The target is the bacterial toxin-antitoxin biofilm protein TabA.

Target sequence: MVIDTLDNAHRYECLHPRFKAAFDFLRNPSVNELPAGRTDLAGDALFALTQSYETRPIQEGKLEAHRRYIDIQFLVDGEEFVGYAPLTNQKVSAPHDDAKDIAFYEGEAWFTLLRKNMFAIFFPQDAHLPSRHTDKPSAVKKIVLKIAVSS

Starting minibinder sequence: NLTEEEIIELLKEELIEEMEELLDQFKRFFTEEEIEEMYEKFKEKIENAENVEEAEEAYKEFQSELSFGLA

All structures and outcomes described here are computed, and none has been confirmed by experiment.

Trial 1 introduces L22M+F68M into the starting design, where binder Leu22 grazes target Ala36 and Gly37, and binder Phe68 rests against target Tyr53, Arg56 and Ser131. The variant is predicted to underperform the starting design. It has no reliably modelled pose, so contacts cannot explain the decline.

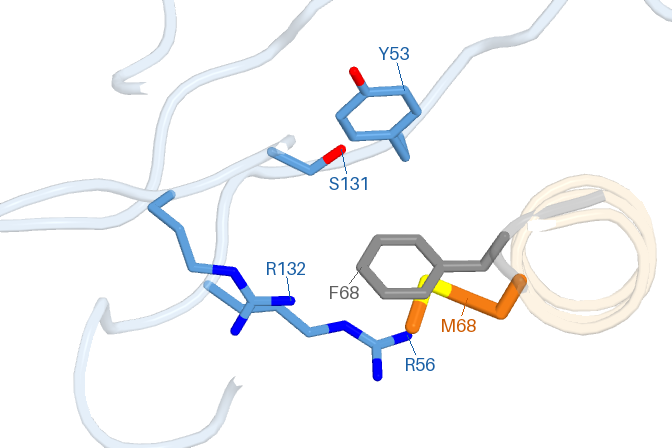
F68M overlaid on the earlier design's pose, with the old side chain gray, the new one orange, and target Tyr53, Arg56, Ser131 and Arg132 blue. Each close-up shows one of several predicted models, with close polar atoms joined by dashes; some don't hold up in repeat predictions, and the text doesn't count them.

Trial 2 makes F68H alone, replacing the same helix 3 ring beside target Tyr53, Arg56 and Ser131. The substitution is predicted to be highly favorable for binding and is carried forward. His68 stays against Tyr53 and Arg56 and adds a hydrogen bond to the target Glu54 backbone. Elsewhere, binder Leu70 meets target Gln51, and binder Arg28 nears the like-charged target Arg68. Histidine probably suits this site because its compact ring can both pack and hydrogen bond.

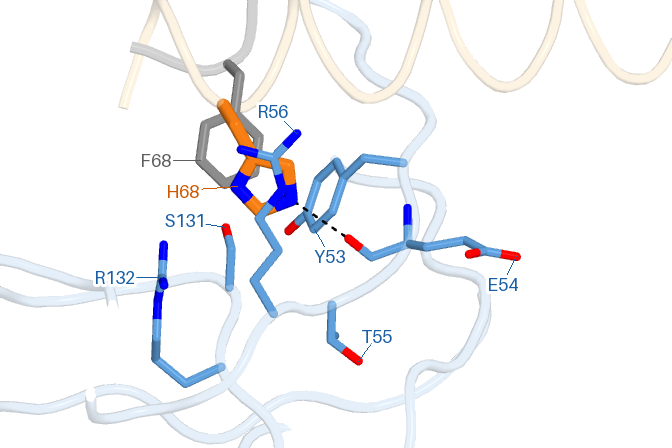
F68H with target Tyr53, Glu54, Arg56 and Ser131.

Trial 3 makes S64N+H68A. Binder Ser64 and His68 both touch target Tyr53 and hydrogen bond to the Glu54 backbone, and His68 also meets Arg56. With this pair installed, the design is expected to be a far inferior binder. No dependable pose emerges. Losing the histidine ring is a plausible cause, but the two effects cannot be separated.

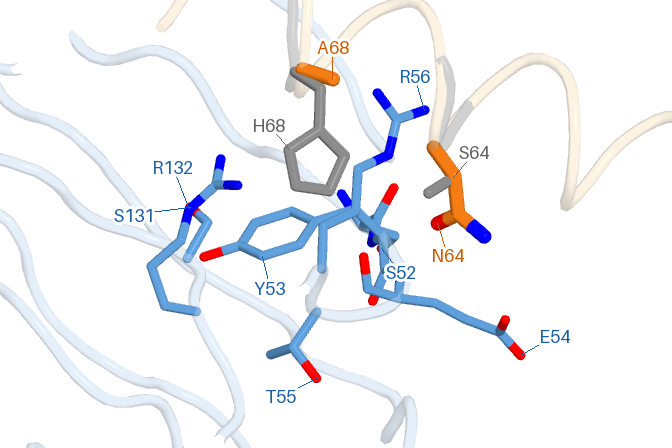
S64N+H68A overlaid on the earlier design's pose, with target Tyr53, Glu54 and Arg56.

Trial 4 makes H68R, again at the contact with target Tyr53, Glu54 and Arg56. The binder is predicted to fall far short of the best design so far and cannot be placed with confidence. A long, positive side chain may be poorly tolerated beside target Arg56.

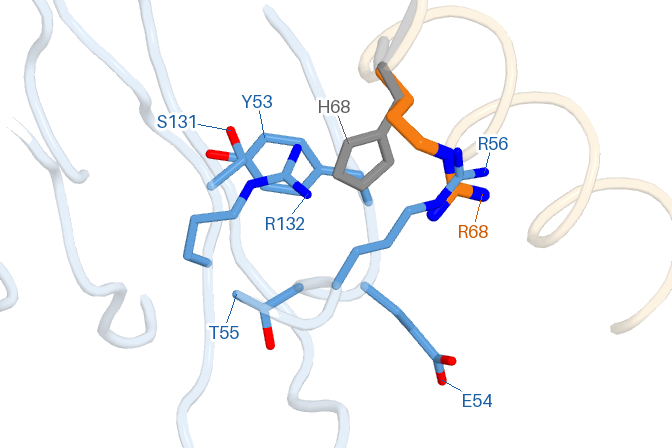
H68R overlaid on the earlier design's pose, with target Tyr53, Glu54, Arg56 and Arg132.

Trial 5 makes Q25G+S67I. Binder Gln25, in helix 1, hydrogen bonds to the target Arg38 backbone, while binder Ser67, in helix 3, touches target Gln51 and Tyr53 and bonds to the Ser52 backbone. The pair is computed to be highly unfavorable for binding. Ile67 retains the packing, but both hydrogen bonds disappear, the pose shifts, and binder Ser64 loses its contacts. The original polar side chains may help hold the helices in register.

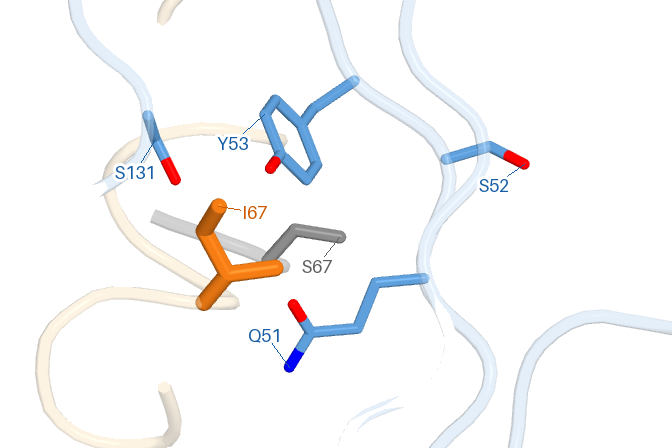
S67I with target Gln51, Ser52 and Tyr53.

Trial 6 makes L22V+E34D. Binder Leu22, in helix 1, lies against target Ala36, and binder Glu34, in helix 2, forms a salt bridge with target Lys100. With these substitutions, the design is expected to bind much less well. Its pose is uncertain. Both side chains become shorter, so either might fail to reach its partner.

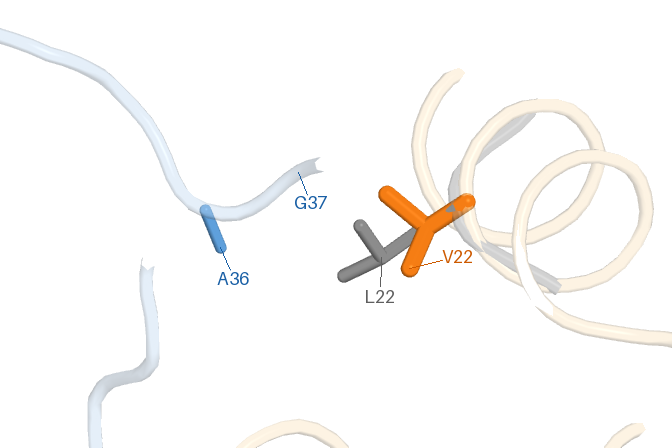
L22V overlaid on the earlier design's pose, with target Ala36 and Gly37.

Trial 7 makes H68W, enlarging the ring that contacts target Tyr53, Glu54 and Arg56. The variant is predicted to underperform the best design so far by a wide margin. Trp68 lies against target Arg56 and Ser131, and neither it nor binder Ser64 holds Tyr53 or Glu54. The indole seems too bulky to sit as histidine does, and new contacts with target Lys100 do not compensate.

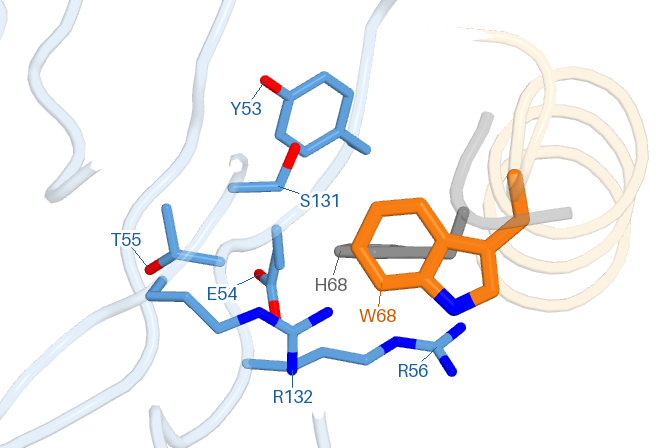
H68W with target Tyr53, Glu54, Arg56 and Ser131.

Trial 8 makes L66A+A71H. Binder Leu66, in helix 3, has no persistent target contact, and the terminal Ala71 only brushes target Glu64 and Ile102. The pair is predicted to be favorable for binding and is carried forward with F68H. His71 packs against target Glu64, Ile102 and Phe104, hydrogen bonds to Glu64, and makes a backbone hydrogen bond with target His66. Binder Leu70 also reaches target Leu49. Since Ala66 makes no lasting contact, His71 is the likelier contributor, although neither substitution is tested alone.

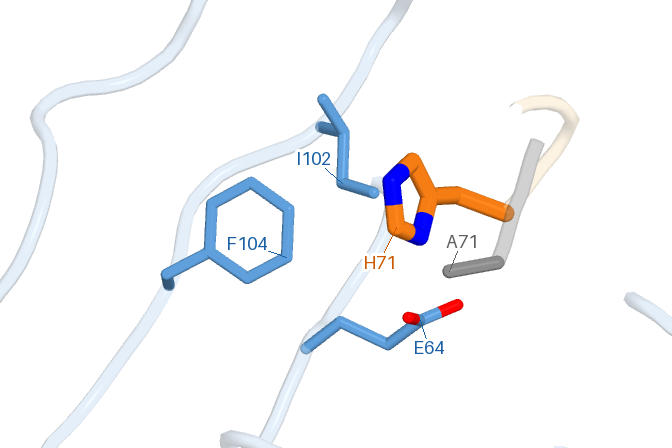
A71H with target Glu64, Ile102 and Phe104.

Trial 9 makes Q25D+Q63E. Binder Gln25 bonds to the target Arg38 backbone, and binder Gln63, in helix 3, skims target Ala36 and Ser52. With both installed, the design is expected to be a roughly equivalent binder, and it is not retained. Asp25 keeps the hydrogen bond and rests against target Gly37 and Arg38, while Glu63 stays peripheral. The preserved contacts probably account for the similar result.

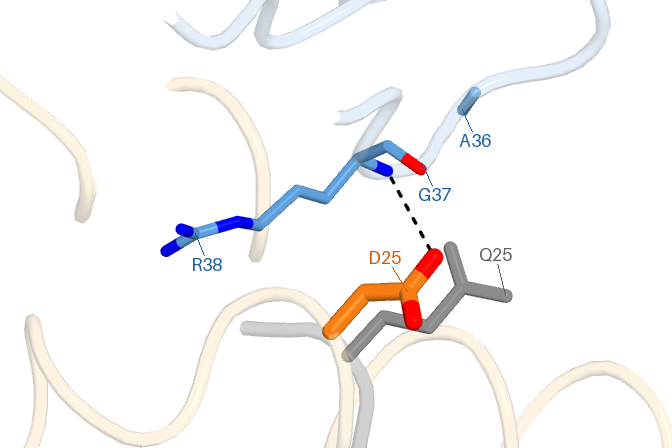
Q25D with target Ala36, Gly37 and Arg38.

Trial 10 makes H68F+H71I, replacing the binder histidines that hydrogen bond to target Glu54 and Glu64, respectively. The variant is predicted to perform far below the best design so far. Phe68 contacts target Tyr53, Arg56, Ser131 and Arg132, whereas Ile71 rests only on target His66. Neither side chain can hydrogen bond, which suggests that nonpolar packing is a poor replacement here.

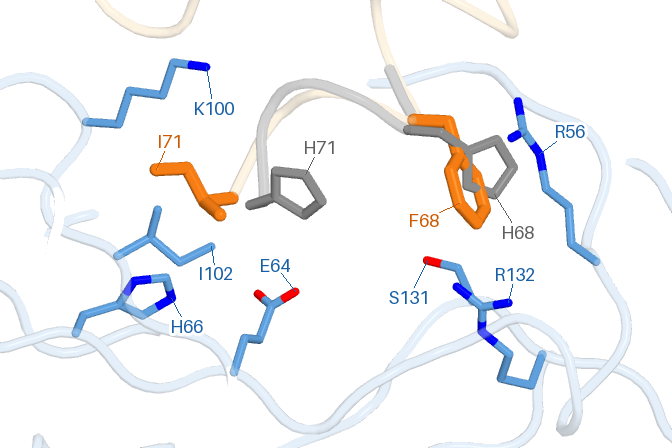
H68F+H71I with target Arg56, Glu64, His66, Ile102 and Ser131.

Trial 11 makes F29Y+H68Y. Binder Phe29, in helix 1, sits on target Phe47 and Leu49, while binder His68 engages target Tyr53, Glu54 and Arg56. The combination is modelled as strongly unfavorable for binding. Tyr29 keeps its partners, although binder Phe26 loses Leu49. Tyr68 trades Tyr53 and Glu54 for target Ser131 and Arg132, hydrogen bonding to the latter. The resemblance to Trp68 points to position 68, but Tyr29 may contribute.

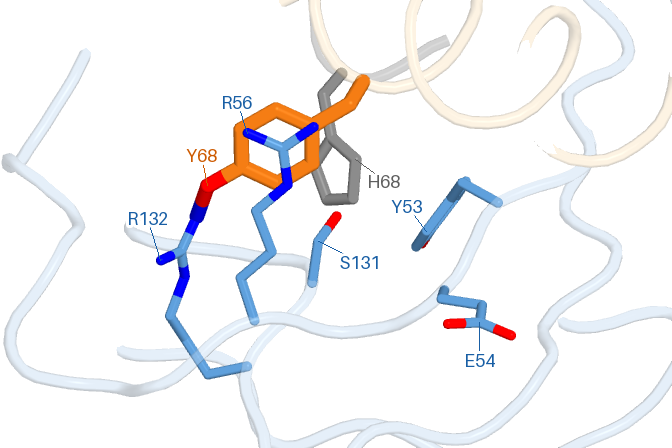
H68Y with target Tyr53, Glu54, Arg56, Ser131 and Arg132.

Trial 12 makes E34D+Q63W. Binder Glu34 pairs with target Lys100, and binder Gln63 lightly touches target Ala36 and Ser52. With these in place, the design is expected to prove a much poorer binder. No reliable pose is obtained, so a weakened salt bridge and crowding by tryptophan remain conjectures.

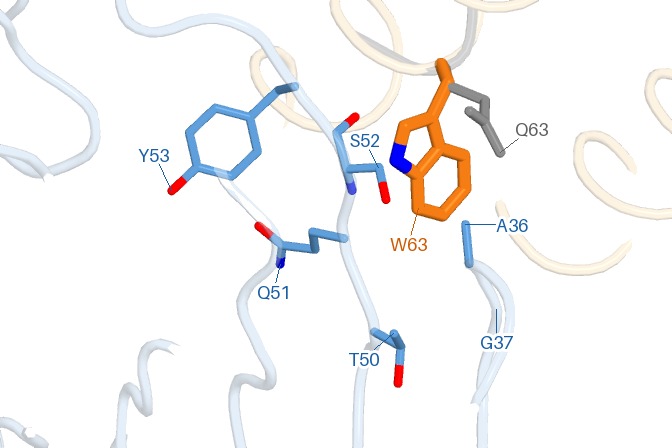
Q63W overlaid on the earlier design's pose, with target Ala36, Gly37, Gln51 and Ser52.

Trial 13 makes L70F at the end of helix 3, where binder Leu70 nestles against target Leu49 and Gln51. The binder is predicted to lag far behind the best design so far. Phe70 keeps both partners, and it and binder Ser67 gain backbone hydrogen bonds with Gln51, but binder His71 loses its bond to target Glu64. The larger ring may disturb the placement of the neighboring histidine.

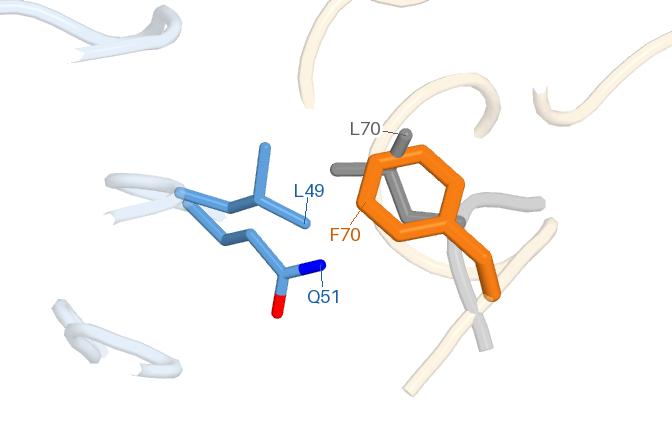
L70F with target Leu49 and Gln51.

Trial 14 makes S64F, replacing the binder serine that touches target Tyr53 and bonds to the Glu54 backbone. The substitution is predicted to be very unfavorable for binding. Phe64 lies against target Tyr53, Arg56 and Ser131 without that bond. The pose moves, and binder Leu22, Gln25 and Phe26 lose their respective contacts with target Ala36, Arg38 and Gly37 as others form. Accommodating the ring appears to displace the binder.

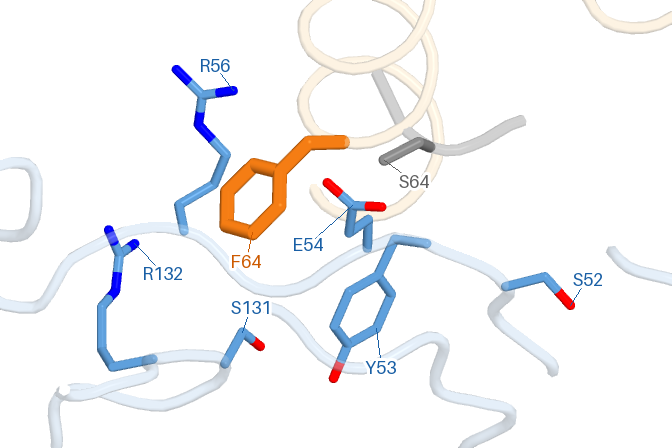
S64F with target Tyr53, Glu54, Arg56 and Ser131.

Trial 15 makes Q25H+T31E. Binder Gln25 bonds to the target Arg38 backbone, and binder Thr31, in a loop, grazes target Lys100. With this pair installed, the design is expected to be an inferior binder. His25 preserves the bond and packs against target Gly37 and Arg38. Glu31 touches Lys100 but also approaches target Asp97, so charge repulsion may be responsible.

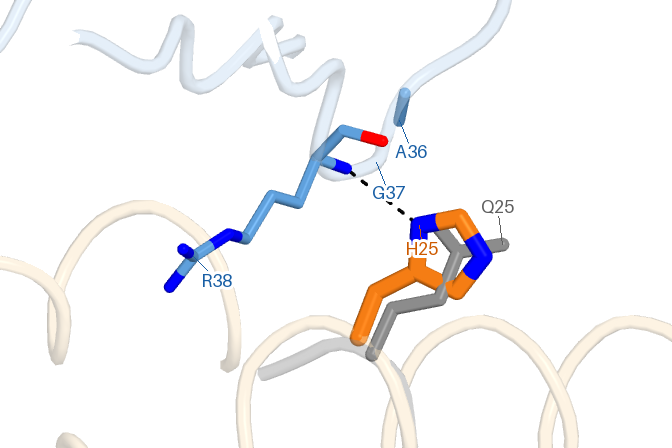
Q25H with target Ala36, Gly37 and Arg38.

Trial 16 makes F30G+S67N. Binder Phe30, in the same loop, has marginal contact with target Lys100, and binder Ser67 engages target Gln51, Ser52 and Tyr53. The variant is predicted to greatly underperform the best design so far. Its pose is unresolved, leaving the cause open, though glycine could loosen the loop and asparagine could crowd the serine's site.

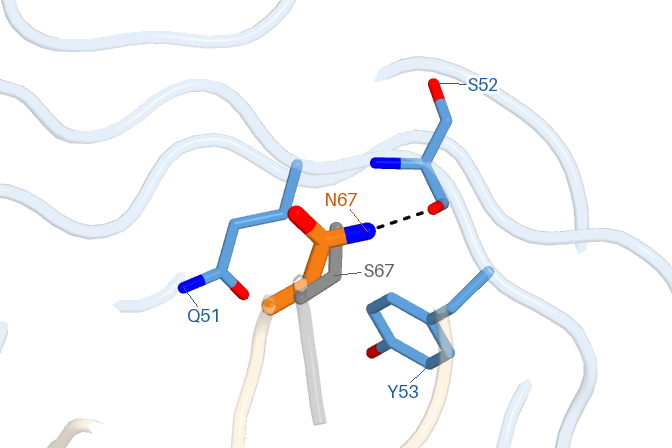
S67N overlaid on the earlier design's pose, with target Gln51, Ser52 and Tyr53.

The best design overall carries L66A+F68H+A71H and is predicted to bind far better than the starting design, with a confidently modelled interface.

Final sequence: NLTEEEIIELLKEELIEEMEELLDQFKRFFTEEEIEEMYEKFKEKIENAENVEEAEEAYKEFQSEASHGLH

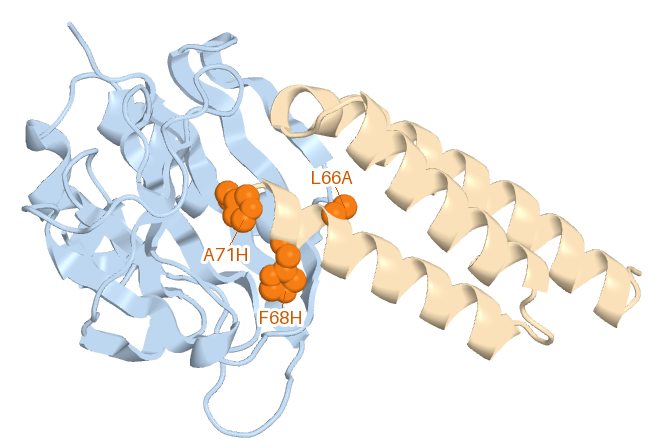
The final complex, with the target pale blue, the binder pale orange, and side chains that differ from the start as orange spheres.

Against TabA, the predictions favor compact side chains that both pack and hydrogen bond along the target strand from Gln51 to Glu54. The clearest case is binder His68, which does far better than phenylalanine, arginine or tryptophan. Binder Ser64 and Ser67 bond to the backbone of the same strand, and His71, introduced together with Ala66, extends the interface to target Glu64, His66, Ile102 and Phe104.

Hydrophobic binder residues Leu22, Phe26, Phe29 and Leu70 cover target Ala36, Gly37, Phe47 and Leu49. Binder position 25 appears to need a polar side chain, since glutamine, aspartate and histidine all reach the target Arg38 backbone. Binder Glu34 and Arg28 form salt bridges with target Lys100 and Asp44, respectively, although Arg28 is never varied.

The predictions argue against large aromatic side chains at binder positions 64, 68 and 70, even where these add contacts. On the weaker evidence of paired substitutions, they also disfavor shortening binder Leu22 or Glu34, enlarging Ser67, placing glycine at position 25 or 30, and bringing a negative charge close to target Asp97.